The binder covered a surface made mostly of loops on a phytocyanin domain-containing protein from Dioscorea. Serines, threonines and exposed backbone offered hydrogen bonds there, beside a hydrophobic patch of isoleucines. All structures and outcomes described here were computed, not measured.

Target sequence: MESHFSRVFFFLLTISFTIMVDSHHTEAIEYTVGDSDRWSTGINYLEWSQKYNFTVGDILVFKYVLSQHNVYQVTETTFRSCDMTSGIISIHLSGNDRIELKEPTKYWFICTTKGHCKGGMRFGITVAESNHGEEEAPPSDYTTSTSSGDSSQ

Starting minibinder sequence: QNQQQYLYQDEDGYLYTNEEYMDEIKRQAELVYQFYKNKYKKEGIDPESEEARKELKELKKKVDKQYEAAREEMKQLPELDMTLEEVIDYVQN

A model of the two together, with the target as the first chain:
């Protein structure tokens, strides 16, 4: 009984460790917003945005008919109101916009064509820290603890 | 002639007159230009500076492409030889 439980316990720990390691070392991912549906009306982007785990360095790709849509990065308030009088962070108009997720924060996106934002062409995502690159492996010796120069903050 | 309104249907099924379709594109362009105007004012950037002029030139190219794409799309859309009321009746059948 005890040897059987020990084998099962090791097996479960091995599976869990493997899953965690795989998720830590993935390359930056490009996501086409809306997948095969692209950036258009009639798509549930709230549901789409919940399908993936976004991390710093990932790229959102917005593909759309140039005459019909656009991409505005906005504040949460503007995302909720669809009122573009304030809260615009960036504007993208190319029909094939690539937007790198550079910060581990929340992002909100809308289309500003009349009726499209309130009609469902909007979504928000939360971007997690990446466990790759400079942020994971800064040397313990790179002087942030010494506070020399302006790193006193 | 100047009383006749043709209806155009976009890929999402929305119906427009040609004036309404082009007015929406102009409204979107105004949002873009107002954003950059406010950005330069807030950041203390001279709009006539070389950096701002280059940015505004690239911006205008993108806005003009959207406008041109809208004009070309309208040429490809089937013109409906019907009034708006006639189209509504047709779609309800």
């Amino acid at each position: 009984m005890e040897s059987h439980f020990s084998r099962v316990f090791f097996f479960l720990l091995t599976i869990s460790f493997t899953i965690m390691v795989d998720s830590h070392h993935t390359e930056a991912i490009e996501y086409t917003v809306g997948d095969s549906d692209r950036w258009s009306t009639g798509i549930n982007y709230l549901e789409w945005s919940q399908k993936y785990n976004f991390t710093v360095g990932d790229i959102l790709v917005f593909k759309y008919v140039l005459s019909q849509h656009n991409v505005y990065q906005v504040t949460e308030t503007t995302f909720r109101s669809c009122d573009m009088t304030s809260g615009i962070i960036s504007i993208h108009l190319s029909g094939n916009d690539r937007i790198e997720l550079k910060e581990p924060t929340k992002y909100w996106f809308i289309c500003t064509t009349k009726g499209h934002c309130k009609g469902g062409m909007r979504f928000g995502i939360t971007v997690a820290e990446s466990n790759h690159g400079e942020e994971e492996a800064p040397p313990s010796d790179y002087t942030t603890s010494t506070s020399s120069g302006d790193s006193s903050q | 002639q100047n009383q006749q309104q043709y209806l155009y249907q976009d890929e999402d099924g929305y119906l427009y007159t040609n004036e309404e379709y082009m007015d929406e594109i102009k409204r979107q362009a105004e949002l873009v230009y107002q954003f950059y105007k406010n950005k330069y004012k807030k950041e203390g950037i001279d709009p006539e500076s070389e950096e701002a002029r280059k940015e505004l030139k690239e911006l205008k190219k993108k806005v003009d492409k959207q406008y041109e794409a809208a004009r070309e799309e309208m040429k490809q859309l089937p013109e409906l030889d019907m009034t708006l009321e006639e189209v509504i009746d047709y779609v309800q059948n």

The binder's first helix ran from target S67, past T112 to K114, to the patch of I88, I89 and I91. Its second helix lay against target L66 and L93, and a short loop reached target T41 and Q68. Each round edited the best binder so far, called the reference.

Round 1 changed D to H at position 10, F to M at position 35 and A to H at position 70. Binder F35 had rested on the isoleucine patch, while D10 and A70 grazed target Q68 and S67, respectively. The substitutions greatly reduced predicted affinity. No reliable binding arrangement emerged. Flexible methionine may have covered the patch less well than a ring, though either histidine could have contributed.

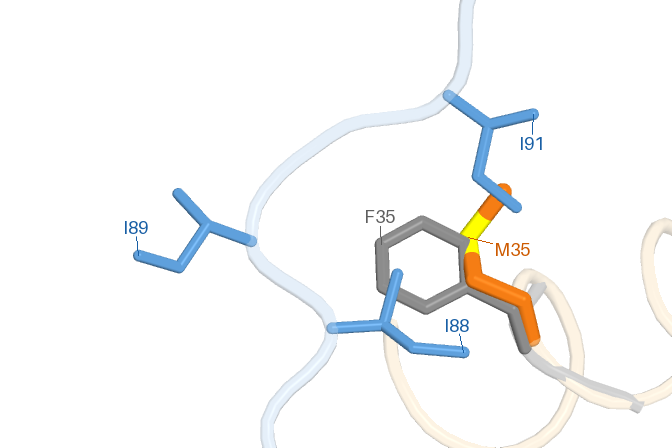
F to M at position 35, overlaid on the earlier pose by target I88, I89 and I91, with the old side chain gray, the new orange and target residues blue. Throughout, dashed lines are the polar contacts of just the one model drawn; the description keeps to bonds found in a majority of the models.

Round 2 changed D to E at position 10, R to S at position 27 and Q to N at position 28. In the first helix, R27 had hydrogen-bonded to the target's T112 backbone, and Q28 to target N70 and T113. Next to the reference, the variant was predicted to bind worse. The binder shifted, its N28 bonded to target T112, and E10 and S27 made no lasting contact. The shorter helix side chains probably could not reach their former partners.

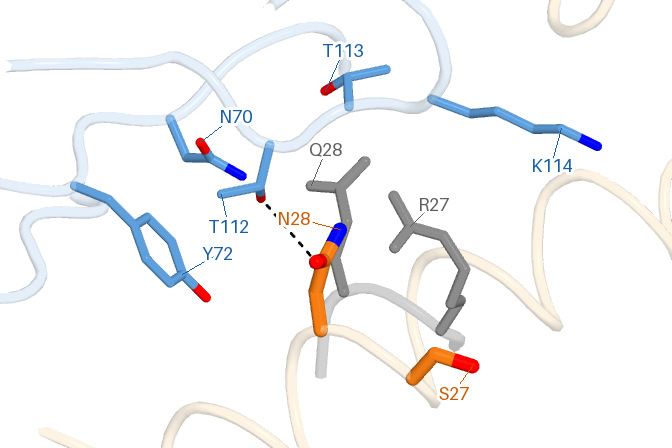
Q to N at position 28 and R to S at position 27, with target N70, T112 and T113.

Round 3 changed R to H at position 27, A to D at position 69 and E to N at position 73. In the second helix, A69 had sat against target L66 and S67, and E73 had bonded to target S67 and Q68. Modelled binding went down sharply. The complex was too uncertain to interpret, but losing arginine's backbone bond and placing a carboxylate beside leucine were plausible costs.

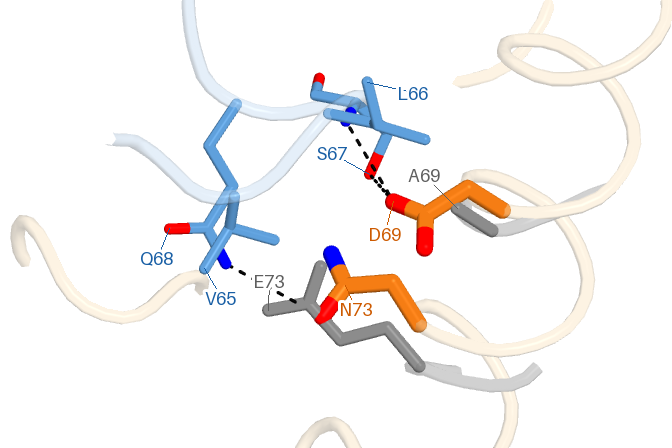
A to D at position 69 and E to N at position 73, with target V65 through Q68.

Round 4 examined Y to E at position 14, N to K at position 38 and Q to M at position 66. Only Q66 had engaged the target, bonding to its L66 and H69 backbone and touching L93. Predicted binding was enhanced, and the variant became the reference. Binder K38 bonded to the target's T85 backbone, while M66 only brushed target L66 and S67. The lysine may have secured the first helix, although its effect was not isolated.

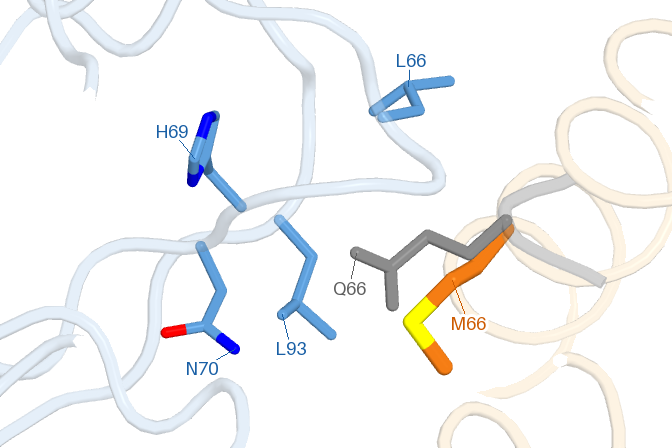
Q to M at position 66, with target L66, H69, N70 and L93.

Round 5 changed Y to R at position 21, E to P at position 50 and K to E at position 61. Only Y21 had held the target, lying against S67 and bonding to its side chain and backbone. The prediction suggested no real difference in affinity, so the reference stayed. Binder R21 kept the backbone bond and E11 gained a bond to target H69, perhaps offsetting the lost tyrosine contacts.

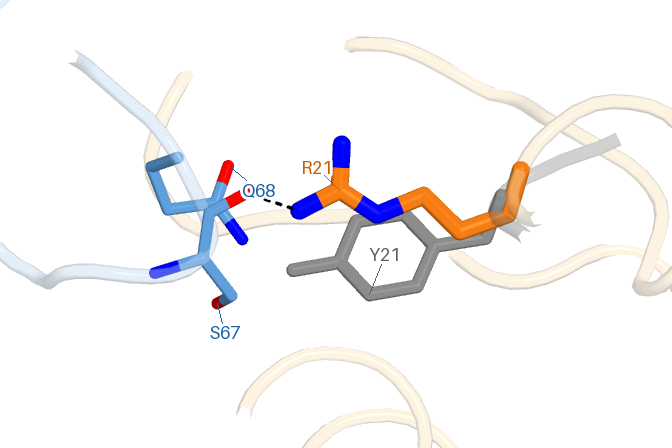
Y to R at position 21, with target S67 and Q68.

Round 6 changed Y to F at position 8, A to G at position 52 and L to A at position 59. Y8, in the binder's first strand, had grazed target Q68, and the other two lay outside the interface. The substitutions enhanced predicted affinity and were carried forward. None of the new residues steadily touched the target, so contacts did not explain the gain.

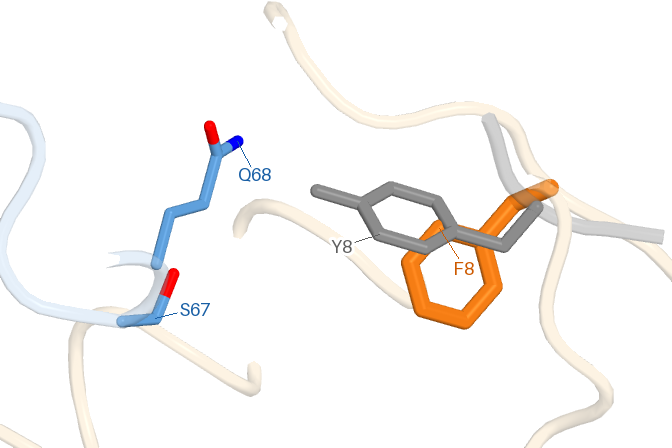
Y to F at position 8, with target S67 and Q68.

Round 7 changed Y to F at position 21, R to H at position 27 and K to L at position 62. The old residues had met target S67, T112 and L93, respectively. Compared with the reference, the variant was expected to bind worse. Binder F21 and L62 kept their packing, but H27 lost contact, and residues 10 to 12 lost packing as the binder shifted. The missing hydrogen bonds at positions 21 and 27 may have allowed that movement.

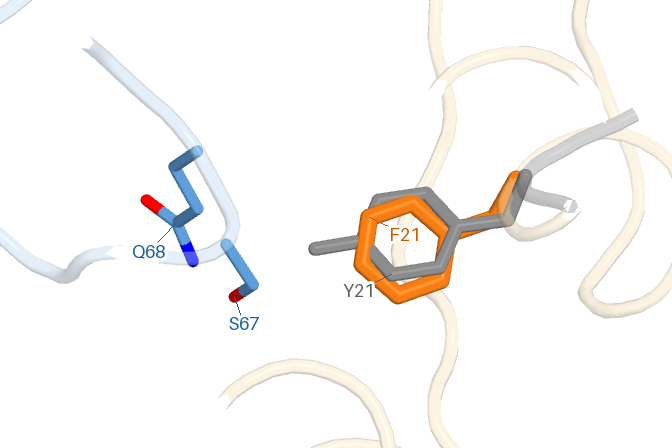
Y to F at position 21, with target S67 and Q68.

Round 8 changed D to E at position 10, R to N at position 27 and F to I at position 35. These positions had contacted target Q68, the T112 backbone and the isoleucine patch. Computed binding fell steeply. The binder could not be placed with confidence, possibly because asparagine lacked arginine's reach and branched isoleucine lacked the ring's broad face.

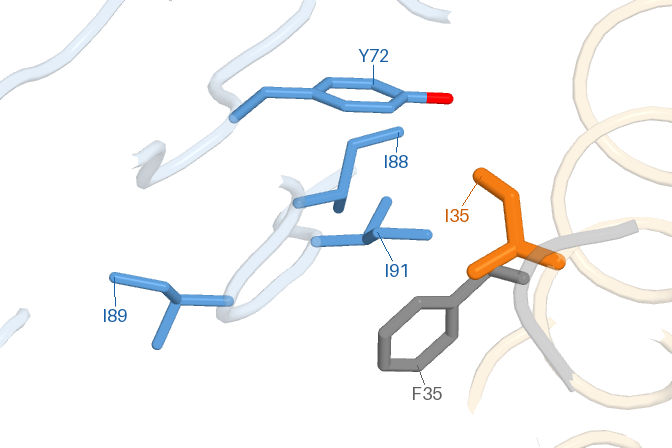
F to I at position 35, with target Y72, I88, I89 and I91.

Round 9 examined R to Q at position 27, L to F at position 31 and K to F at position 62, whose target partners had been T112, Y72 and L93. Predicted binding was greatly diminished. No dependable complex was obtained. The added rings may have crowded the interface, or the loss of arginine may have sufficed.

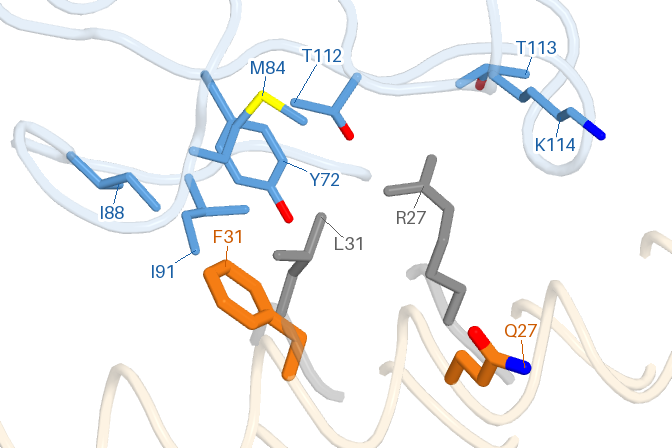
L to F at position 31 and R to Q at position 27, with target Y72, M84 and T112.

Round 10 changed Y to F at position 21, I to A at position 25 and R to Q at position 27. Binder Y21 and R27 had bonded to target S67 and T112, and I25 had skimmed that serine. The prediction pointed to a large loss in affinity. The binder's placement was unresolved, but removing the tyrosine hydroxyl and arginine's guanidinium group plausibly weakened its polar attachment.

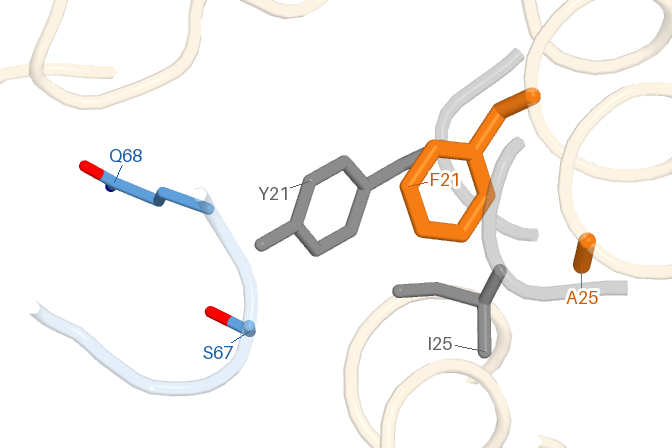
Y to F at position 21 and I to A at position 25, with target S67 and Q68.

Round 11 changed Y to Q at position 21, R to E at position 27 and A to H at position 70. Binder Y21 and, faintly, A70 had touched target S67, while R27 held target T112. The substitutions strongly reduced modelled affinity. Binder Q21 and E27 lost steady contact, and neither H70 against target S67 nor new bonds elsewhere compensated. Glutamate, unable to donate a hydrogen bond, was probably a poor substitute for arginine.

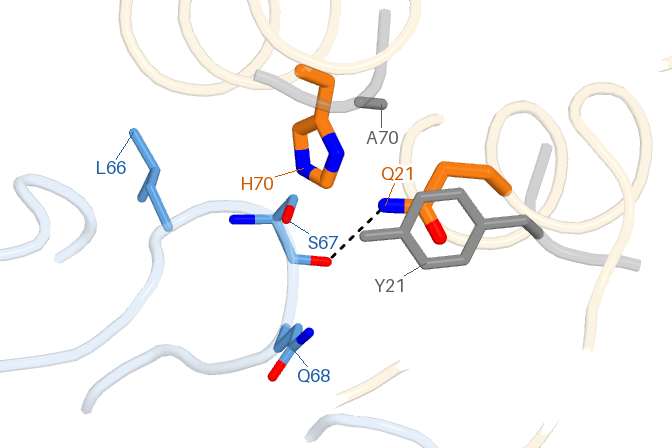
Y to Q at position 21 and A to H at position 70, with target L66, S67 and Q68.

Round 12 changed I to L at position 25, K to P at position 75 and Q to S at position 76. Binder I25 had skimmed target S67, and the two loop residues had no lasting target contact. Next to the reference, the variant was predicted to bind better, and replaced it. Binder L25 touched the serine just as lightly, leaving the gain unexplained by contacts. Leucine's preference for helices, or a loop stiffened by proline, may have steadied the fold.

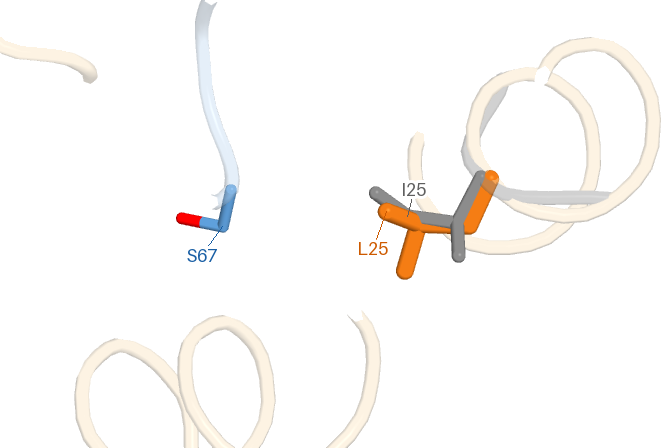
I to L at position 25, with target S67.

Round 13 changed D to T at position 12, A to R at position 69 and E to Q at position 73. Binder D12 had bonded to target T41, A69 had met target L66, and E73 by then only grazed target S67 and Q68. Predicted binding stayed about level, and the edits were not kept. Binder T12 and R69 retained their packing and Q73 remained peripheral, suggesting that the lost bond to target T41 was dispensable.

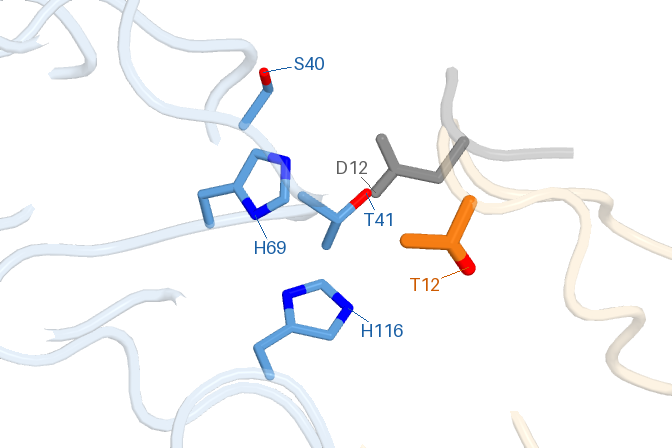
D to T at position 12, with target S40, T41, H69 and H116.

Round 14 examined E to K at position 11, Y to H at position 21 and F to W at position 35. Binder E11 had contacted target V65, Q68 and H69, Y21 had bonded to target S67, and F35 had covered the isoleucines. Computed binding was severely diminished. W35 still covered the patch and bonded to the target's I88 backbone, but K11 kept only target V65, H21 scarcely reached target S67, and D12 left target T41. These combined losses probably outweighed anything tryptophan added.

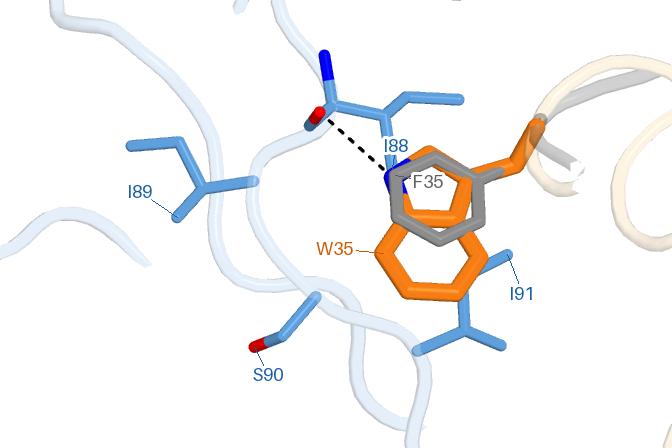
F to W at position 35, with target I88 through I91.

Round 15 changed E to R at position 24, K to Y at position 38 and A to V at position 69. Binder E24 had lain against target T113 and K114, bonding to the latter's backbone, while K38 and A69 met target T85 and L66. The prediction indicated a large loss in affinity. No trustworthy pose was found. Repulsion between the new arginine and target K114 was one possible cause, and loss of the bond to target T85 another.

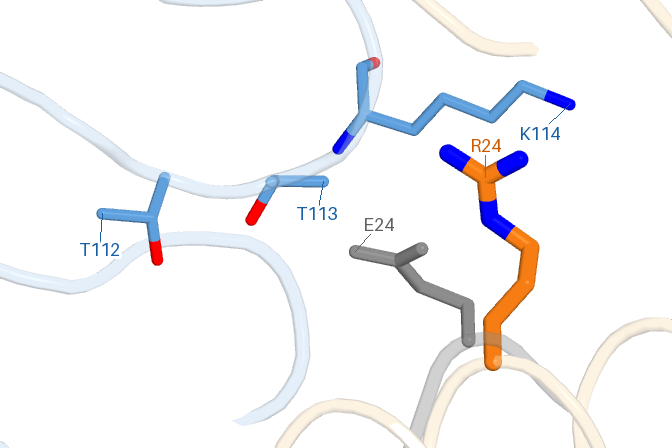
E to R at position 24, overlaid on the earlier pose by target T112, T113 and K114.

Round 16 changed E to A at position 11, E to D at position 24 and L to M at position 25. Binder E11 had engaged target V65, Q68 and H69, E24 had met target T113 and K114, and L25 had grazed target S67. The substitutions were roughly neutral for predicted affinity and were not retained. In a shifted pose, A11 touched target T41 and G119, D24 kept the bond to target K114, and M25 lost contact. New contacts with target M84, T113 and K114 may have balanced the bonds lost by binder D12 and Y21.

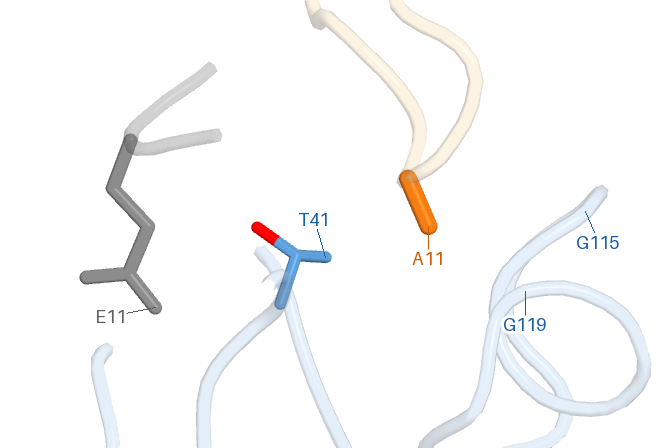
E to A at position 11, with the old binder overlaid on the new pose by target T41, G115 and G119.

The best design was the round 12 variant, which also carried the edits of rounds 4 and 6. It was predicted to bind far better than the starting design, with a confidently modelled interface.

Final sequence: QNQQQYLFQDEDGELYTNEEYMDELKRQAELVYQFYKKKYKKEGIDPESEEGRKELKEAKKKVDKMYEAAREEMPSLPELDMTLEEVIDYVQN

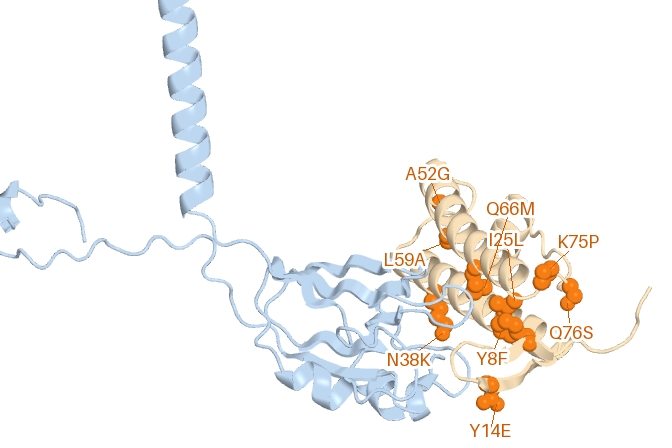
The final complex, with the target pale blue, the binder pale orange and side chains that differ from the start as orange spheres.

The predictions favored an interface carried by the binder's first helix. It offered an acidic residue at position 24 beside target K114, R27 reaching the target's T112 backbone, and Q28 bonding to target N70 and T112. Hydrophobic L31, V32 and F35 covered target Y72 and the isoleucine patch. Toward the helix ends, tyrosine or arginine at position 21 could bond to target S67, and K38 reached the target's T85 backbone. Positions 11, 12 and 69 supplied supporting contacts and tolerated some substitutions, and several retained edits lay outside the interface.

The predictions disfavored every variant that replaced binder R27 or F35, as well as those with a positive charge at position 24 or with F, Q or H at position 21. Because edits always came in groups, these preferences remained inferences about the individual positions.